The target was a MarR-family DNA-binding transcriptional regulator from Bradyrhizobium, possibly just one domain of it. The site lay across its strands and the neighbouring loops and helices.

Target sequence: MPETAARDDVKGQELQLGLHGQRLGFRVRRLHHLLSQRVVEAFAPYGLRPGSLTMMVLISANPGYSQVELSRIGNLDKSAIVTIVDDLETRGLAIRGRSSSDRRRNSLFLTAQGEKLMKEMHQLAMATEQPLRDGLSPEEFDQLFELLEKARALVATAS

Starting binder, a 65-residue minibinder: MSKAQEELEAKVDRVLKANGADTPEISRRFMGYMKRIVKNASDSAISNLPDDQVDVLYQEWKADQ

Predicted structure:
Amino acid sequence: MPETAARDDVKGQELQLGLHGQRLGFRVRRLHHLLSQRVVEAFAPYGLRPGSLTMMVLISANPGYSQVELSRIGNLDKSAIVTIVDDLETRGLAIRGRSSSDRRRNSLFLTAQGEKLMKEMHQLAMATEQPLRDGLSPEEFDQLFELLEKARALVATAS
Amino acid sequence: MSKAQEELEAKVDRVLKANGADTPEISRRFMGYMKRIVKNASDSAISNLPDDQVDVLYQEWKADQ
Repeated sequence: MPETAARDDVKGQELQLGLHGQRLGFRVRRLHHLLSQRVVEAFAPYGLRPGSLTMMVLISANPGYSQVELSRIGNLDKSAIVTIVDDLETRGLAIRGRSSSDRRRNSLFLTAQGEKLMKEMHQLAMATEQPLRDGLSPEEFDQLFELLEKARALVATAS
Repeated sequence: MSKAQEELEAKVDRVLKANGADTPEISRRFMGYMKRIVKNASDSAISNLPDDQVDVLYQEWKADQ
């Protein structure tokens, strides 16, 4: 690991990353894992399936779209979506408009209860990032945001 | 009538006009269909429903008539 690598604030043993410490992708994966753990803990009381917030966000942003359409646009696993949407409908968080006998083709909408829960869970997800907002200056946070998007775009277009 | 319901009616009217189908009978029947489709949807969902998706629903509905 480079001697200039930032030390984490975990007391006790410092993990030596070896050659992986030079890899940006490995560092991104470590941050993602830490943030994901905080989100899992924040969402545990709701008892929803993994991906439920994402599905509610997509339905809210794209009302009237079917499961088939949302799966294609979002590049999502079709079998997982069926289970998630069925659960959301059972809980009264989403509805299927009856435009087709094939439930996967029916138009999806959030209910008012679904909109409220989606917004609440979104705020909890945002709150899990508070250590970053507290530990970085506003300028550092904005730059991190912009650089992550730039990096994603560069890799996505690099063929 | 709520703002979301007024917006739904406007979307239906625009889609029917664009299809040359804005007769009183078709308007009444398709409006009733759309109100059933969005029953229990949030006001936000209705307000944000794109005209393109209303058109998809119209074409499907028309084919079933």

All structures and binding changes here were predicted computationally, and none was confirmed by measurement.

## Round 1: Y33R, A45L, Q53E

Binder Tyr33 grazed target Arg98 and Ser99, Ala45 rested on target Phe109, and Gln53 met target Tyr65 and hydrogen-bonded to the Gly64 backbone. The predicted effect of these substitutions was much weaker binding, and they were dropped. No reliable complex emerged. Glu53 may have been repelled by target Glu69, though it was not tested alone.

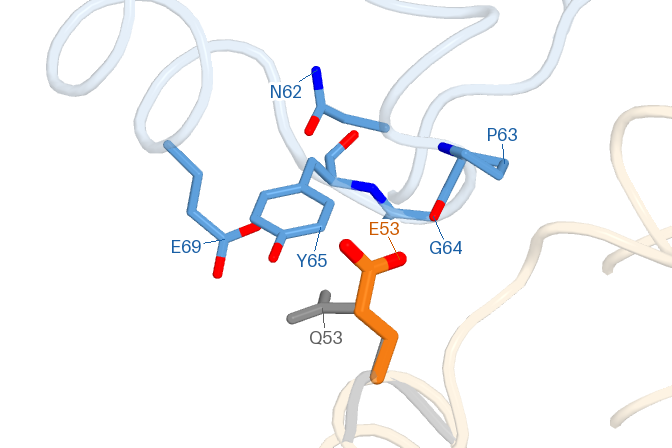
Q53E overlaid on the parent's pose near target Gly64, Tyr65 and Glu69, with the old side chain gray, the new one orange and target residues blue. Throughout, dashed lines are the polar contacts of just the one model drawn; the description keeps to bonds found in a majority of the models.

## Round 2: Y33A, L49I

Binder Tyr33 was marginal to the interface, while Leu49, in a loop, lay against target Phe109. Per the model, the pair probably boosted predicted affinity, and it entered the parent sequence. Ala33 made no lasting contact, and Ile49 kept Phe109. Shedding an underused ring or reshaping the hydrophobic contact could each have helped.

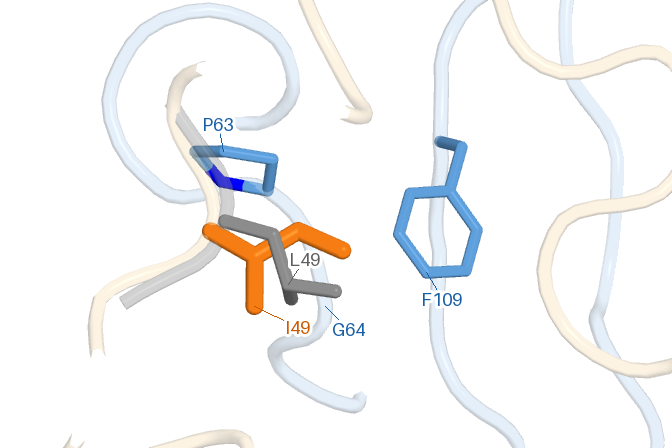
L49I beside target Pro63, Gly64 and Phe109.

## Round 3: N40G

Binder Asn40, in the loop after helix 2, brushed target Ile95, Leu110 and Thr111. The predicted effect on binding was positive, and Gly40 was carried forward. The contacts were unchanged, so perhaps glycine's backbone freedom eased the turn.

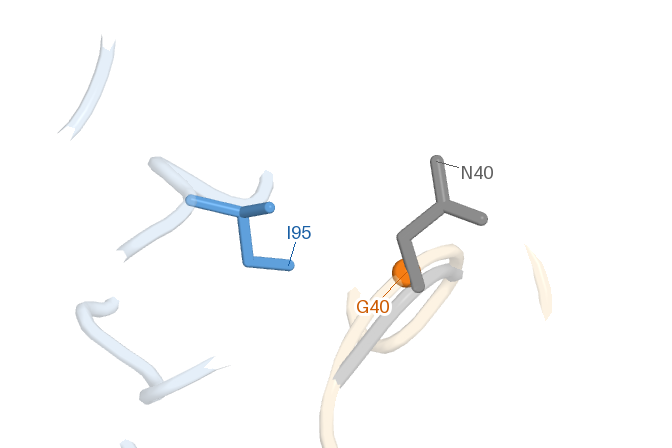
N40G beside target Ile95.

## Round 4: V38L

Binder Val38, in helix 2, sat against target Phe109. V38L was likely a setback and was dropped. Leucine kept that contact, and binder Glu60 gained a hydrogen bond to target Ser99, so the contacts did not explain the loss.

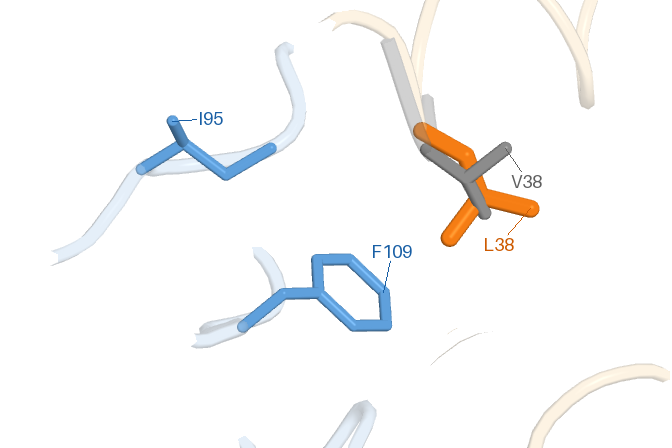
V38L beside target Ile95 and Phe109.

## Round 5: S44L, Q53K, E60K

Binder Ser44 skimmed target Glu115, and Glu60 skimmed target Ser99. Gln53 lay along target Gly64 and Tyr65, hydrogen-bonding to the former's backbone. The predicted effect was stronger binding, and all three substitutions joined the parent sequence.

Leu44 now leaned on target Glu115. Lys53 kept both neighbours but traded the hydrogen bond for a salt bridge with target Glu69, while Lys60 stayed peripheral. Charge pairing and added contact area were plausible reasons, although no substitution was isolated.

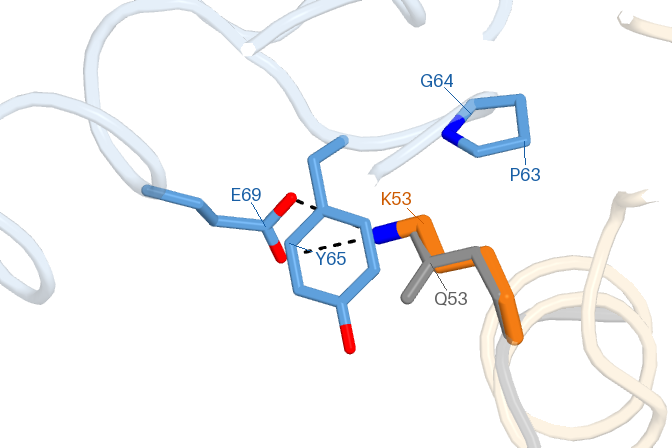
Q53K beside target Gly64, Tyr65 and Glu69.

## Round 6: I37A, L44E, K53D

Binder Ile37 covered target Gly97, Ser99 and Phe109, Leu44 met target Glu115, and Lys53 paired with target Glu69. Per the model, these substitutions probably lowered affinity sharply, and they were discarded. The binder could not be placed reliably. It had lost hydrophobic bulk and gained two carboxylates near target glutamates, any of which might have hurt.

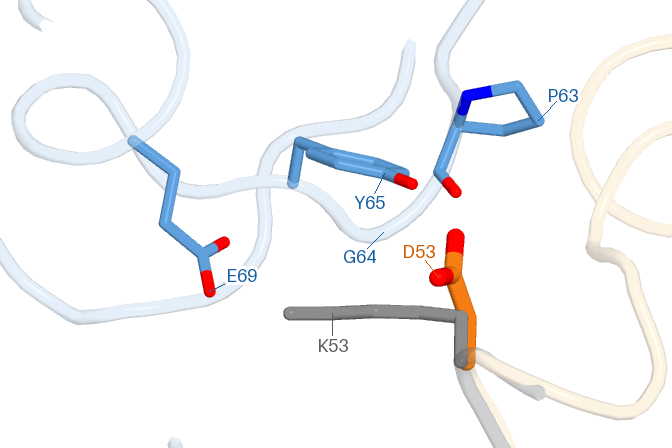
K53D overlaid on the parent's pose near target Tyr65 and Glu69.

## Round 7: N48F, I49V

Binder Asn48 grazed target Pro63, while Ile49 spanned target Pro63 and Phe109. The predicted effect was strongly negative, and the parent sequence stood. Phe48 added no real contact, Val49 no longer reached Pro63, and binder Ile37 lost target Ser99. Valine may have been too short, or the ring awkward to accommodate.

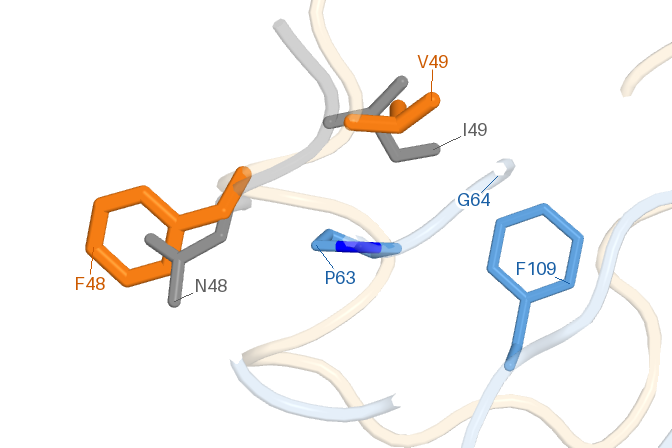
N48F and I49V beside target Pro63 and Phe109.

## Round 8: I37Q, A41V, P50D

Binder Ile37 and Ala41 both contacted target Phe109, and Pro50 brushed target Pro63. The combination was likely a major setback and was not kept. With no trustworthy complex, I could only suspect polarity or crowding beside Phe109, or a loop loosened by losing proline.

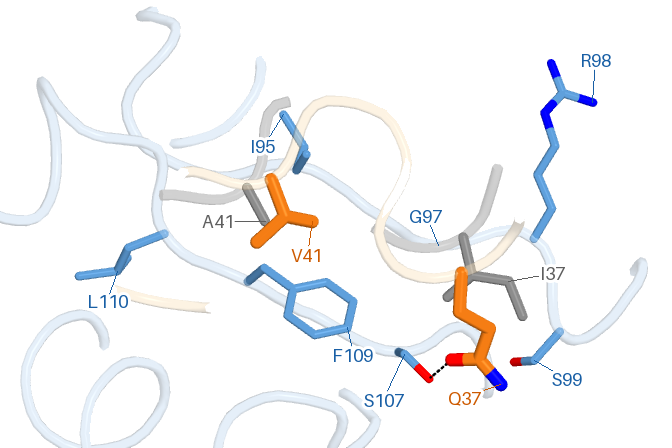
I37Q and A41V beside target Gly97, Ser99 and Phe109.

## Round 9: S42N

Binder Ser42 made a backbone-to-backbone hydrogen bond with target Leu110, nestled against target Thr111, Ala112 and Glu115, and hydrogen-bonded to that glutamate. The computed effect of S42N was much weaker binding, so serine stayed. Asn42 kept the backbone bond and added another to the Leu110 backbone, but both it and binder Leu44 lost Glu115. The extra bond apparently could not replace the small hydroxyl's fit.

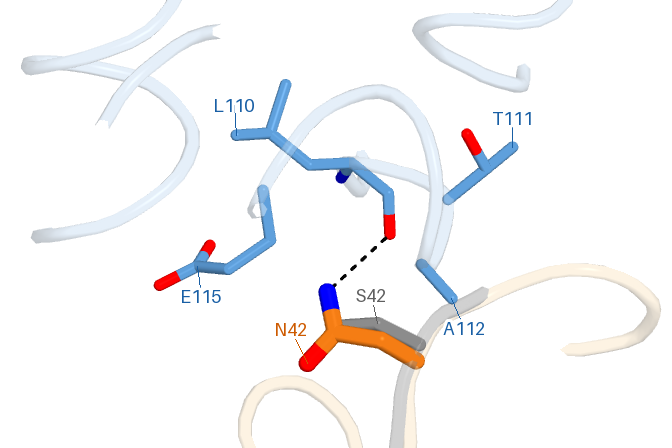
S42N beside target Leu110, Thr111, Ala112 and Glu115.

## Round 10: S42E, K53Q, K60W

Binder Ser42 bonded to target Leu110 and Glu115, Lys53 paired with target Glu69, and Lys60 skimmed target Ser99, Ser100 and Arg105. Per the model, this set probably cut affinity severely, and it was rejected. No dependable pose was found. Glu42 facing target Glu115 was my main suspect, since earlier parents had tolerated Gln53, but Trp60 could have contributed.

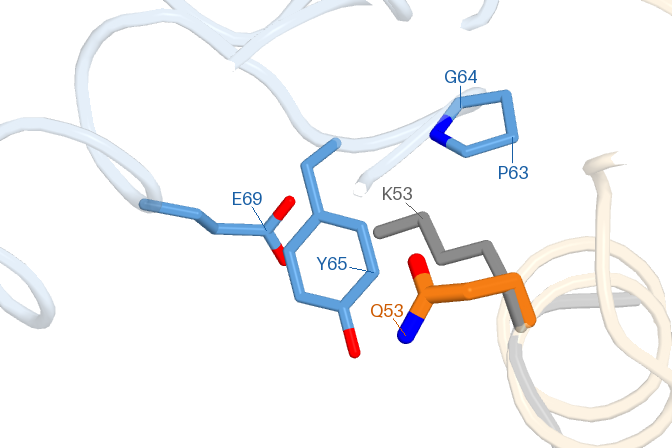
K53Q overlaid on the parent's pose near target Tyr65 and Glu69.

## Round 11: A45K, K60T

Binder Ala45, in helix 3, rested on target Phe109, while Lys60 remained at the rim. The computed effect on binding was strongly negative, leaving the parent sequence unchanged. The binding mode became uncertain. As with leucine in round 1, position 45 may have lacked room, though neither substitution came alone.

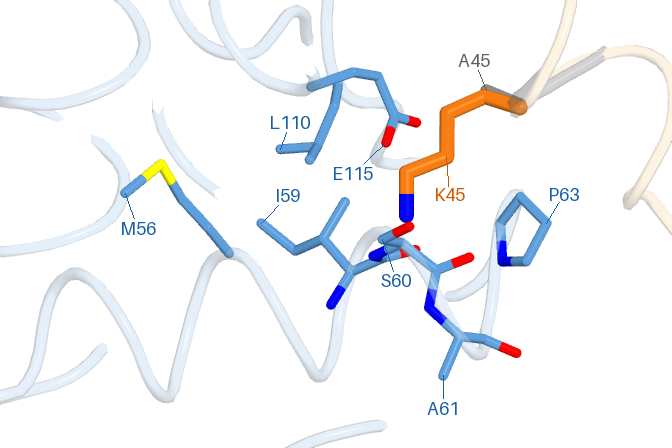
A45K overlaid on the parent's pose near target Ile59, Pro63, Leu110 and Glu115.

## Round 12: R29L, L44E, K53D

Binder Arg29 had no persistent target contact, whereas Leu44 and Lys53 met target Glu115 and Glu69, respectively. This was likely a large setback and was dropped. Again no credible complex formed. The acidic pair from round 6 recurred with Ile37 intact, strengthening the case for charge repulsion.

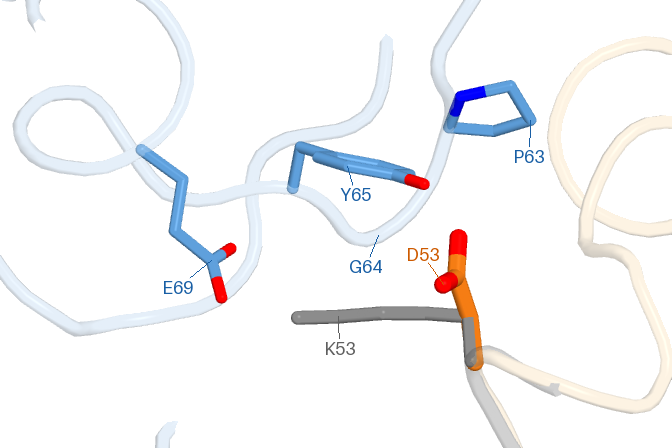
K53D overlaid on the parent's pose near target Gly64, Tyr65 and Glu69.

## Round 13: G40H

Binder Gly40 lightly touched target Ile95, Leu110 and Thr111. The expected effect of G40H was weaker binding, and glycine was retained. His40 only brushed Ile95 and Thr111, and binder Ile37 lost target Ser99. Like the original asparagine, histidine may have constrained the turn while offering little contact.

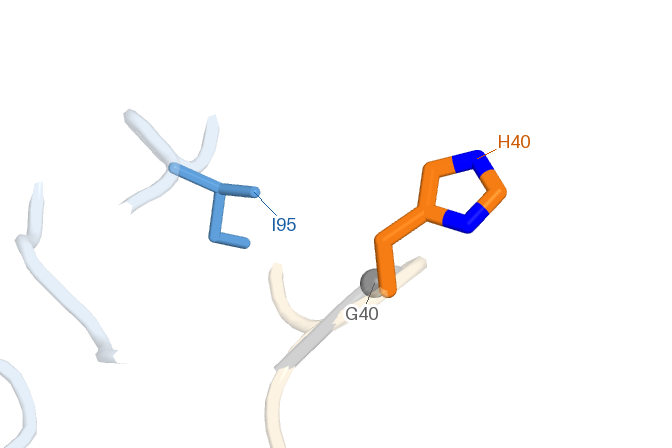
G40H beside target Ile95.

## Round 14: I49S

Binder Ile49 bridged target Pro63 and Phe109. Per the model, I49S probably lowered affinity greatly, so isoleucine stayed. Serine only grazed the two rings, suggesting that this position needed hydrophobic bulk.

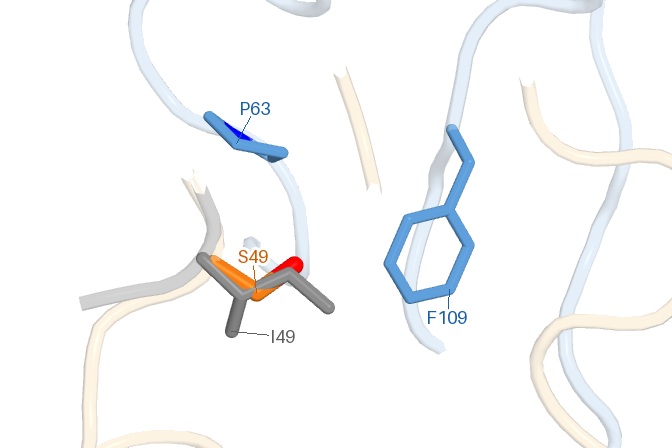
I49S beside target Pro63 and Phe109.

## Round 15: N48L

Binder Asn48, in helix 3, made glancing contact with target Pro63. The predicted effect was strongly negative, and the substitution was discarded. Leu48 settled against Pro63, but binder Ile37 lost target Ser99, as in round 7. A larger hydrophobe here may have shifted the binder, so Val49 need not have caused that earlier loss.

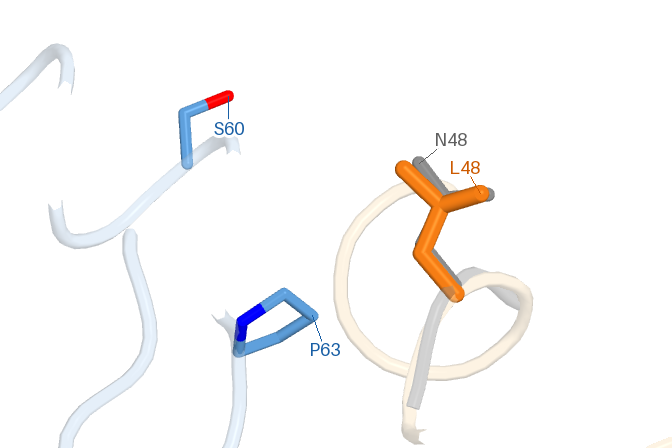
N48L beside target Ser60 and Pro63.

## Round 16: S42T

Binder Ser42 held its hydrogen bonds to target Leu110 and Glu115. S42T was likely a severe setback and was not adopted. Threonine lost both bonds, keeping only target Ala112. Binder Leu44 and Ala45 lost target Glu115 and Phe109, while binder Asn48 and Pro50 gained target Pro63 and Tyr65. One extra methyl seemed enough to displace the loop.

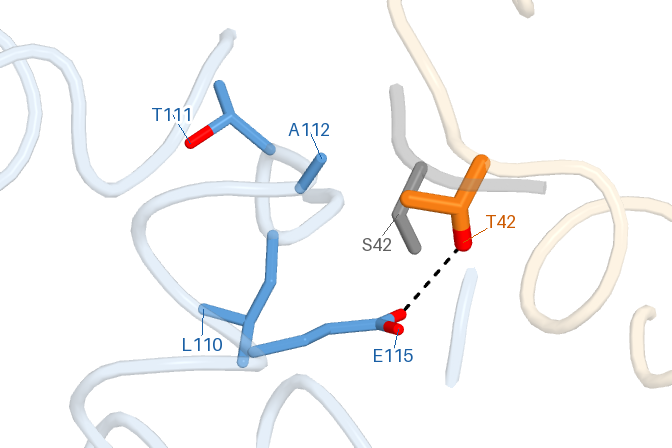
S42T beside target Leu110, Thr111, Ala112 and Glu115.

## Round 17: K39R, P50L, L57F

All three binder positions were peripheral: Lys39 near target Ile95, Pro50 near target Pro63, and Leu57 near target Ser99 and Ser107. The modelled effect was far weaker binding, and the parent sequence stood. No reliable pose emerged, and those faint original contacts did not explain why.

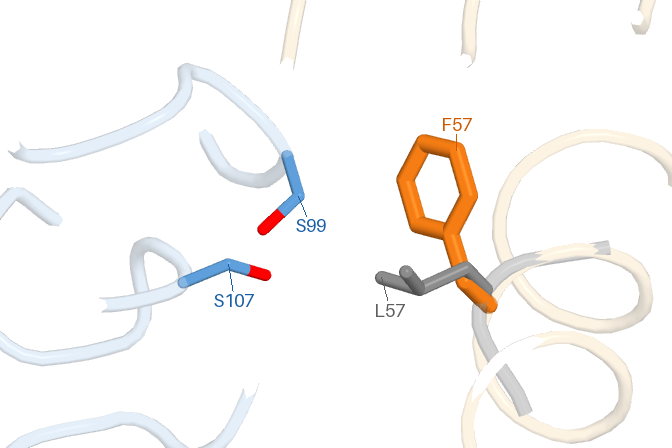
L57F overlaid on the parent's pose near target Ser99 and Ser107.

## Round 18: I37M, P50N

Binder Ile37 lay across target Gly97, Ser99 and Phe109, and Pro50 brushed target Pro63. Per the model, the pair probably lowered affinity, and it was dropped. Met37 kept its partners and added target Ser107, while Asn50 drifted out of contact. Binder Asn48 gained target Pro63, and Lys60 formed a salt bridge with target Glu69. Replacing two rigid residues with flexible ones may have outweighed these gains.

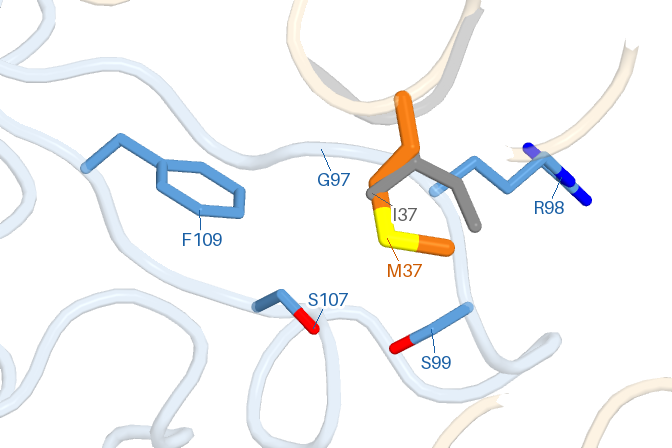
I37M beside target Gly97, Ser99, Ser107 and Phe109.

## What the target wants

The best design came from round 5 and carried Y33A, N40G, S44L, L49I, Q53K and E60K. It was predicted to bind far better than the starting binder, with a confidently modelled interface.

Final binder: MSKAQEELEAKVDRVLKANGADTPEISRRFMGAMKRIVKGASDLAISNIPDDKVDVLYQKWKADQ

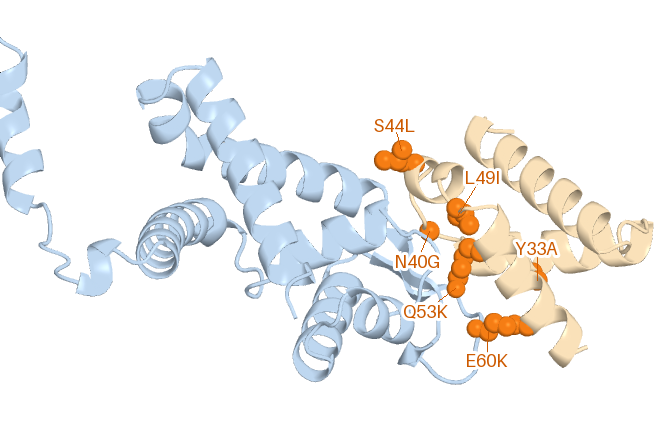
The final complex, with the target pale blue, the binder pale orange and side chains that differ from the start as orange spheres.

The predictions favored a close hydrophobic fit around target Phe109: binder Ile37, Val38 and Ile49, with small alanines at 41 and 45. They favored serine specifically at binder position 42, bonded to target Leu110 and Glu115, and glycine at 40. Binder Leu44 against target Glu115 and Lys53 paired with target Glu69 completed the interface, though their benefit was only seen in combination.

The predictions argued against enlarging binder positions 38, 40, 42 or 48, or putting a small polar residue at 49. Less certainly, since other substitutions came along, they disfavored acids at 44 and 53, bulk at 45 and replacing Pro50. Extra contacts often failed to raise predicted affinity, so preserving the existing fit appeared to matter more.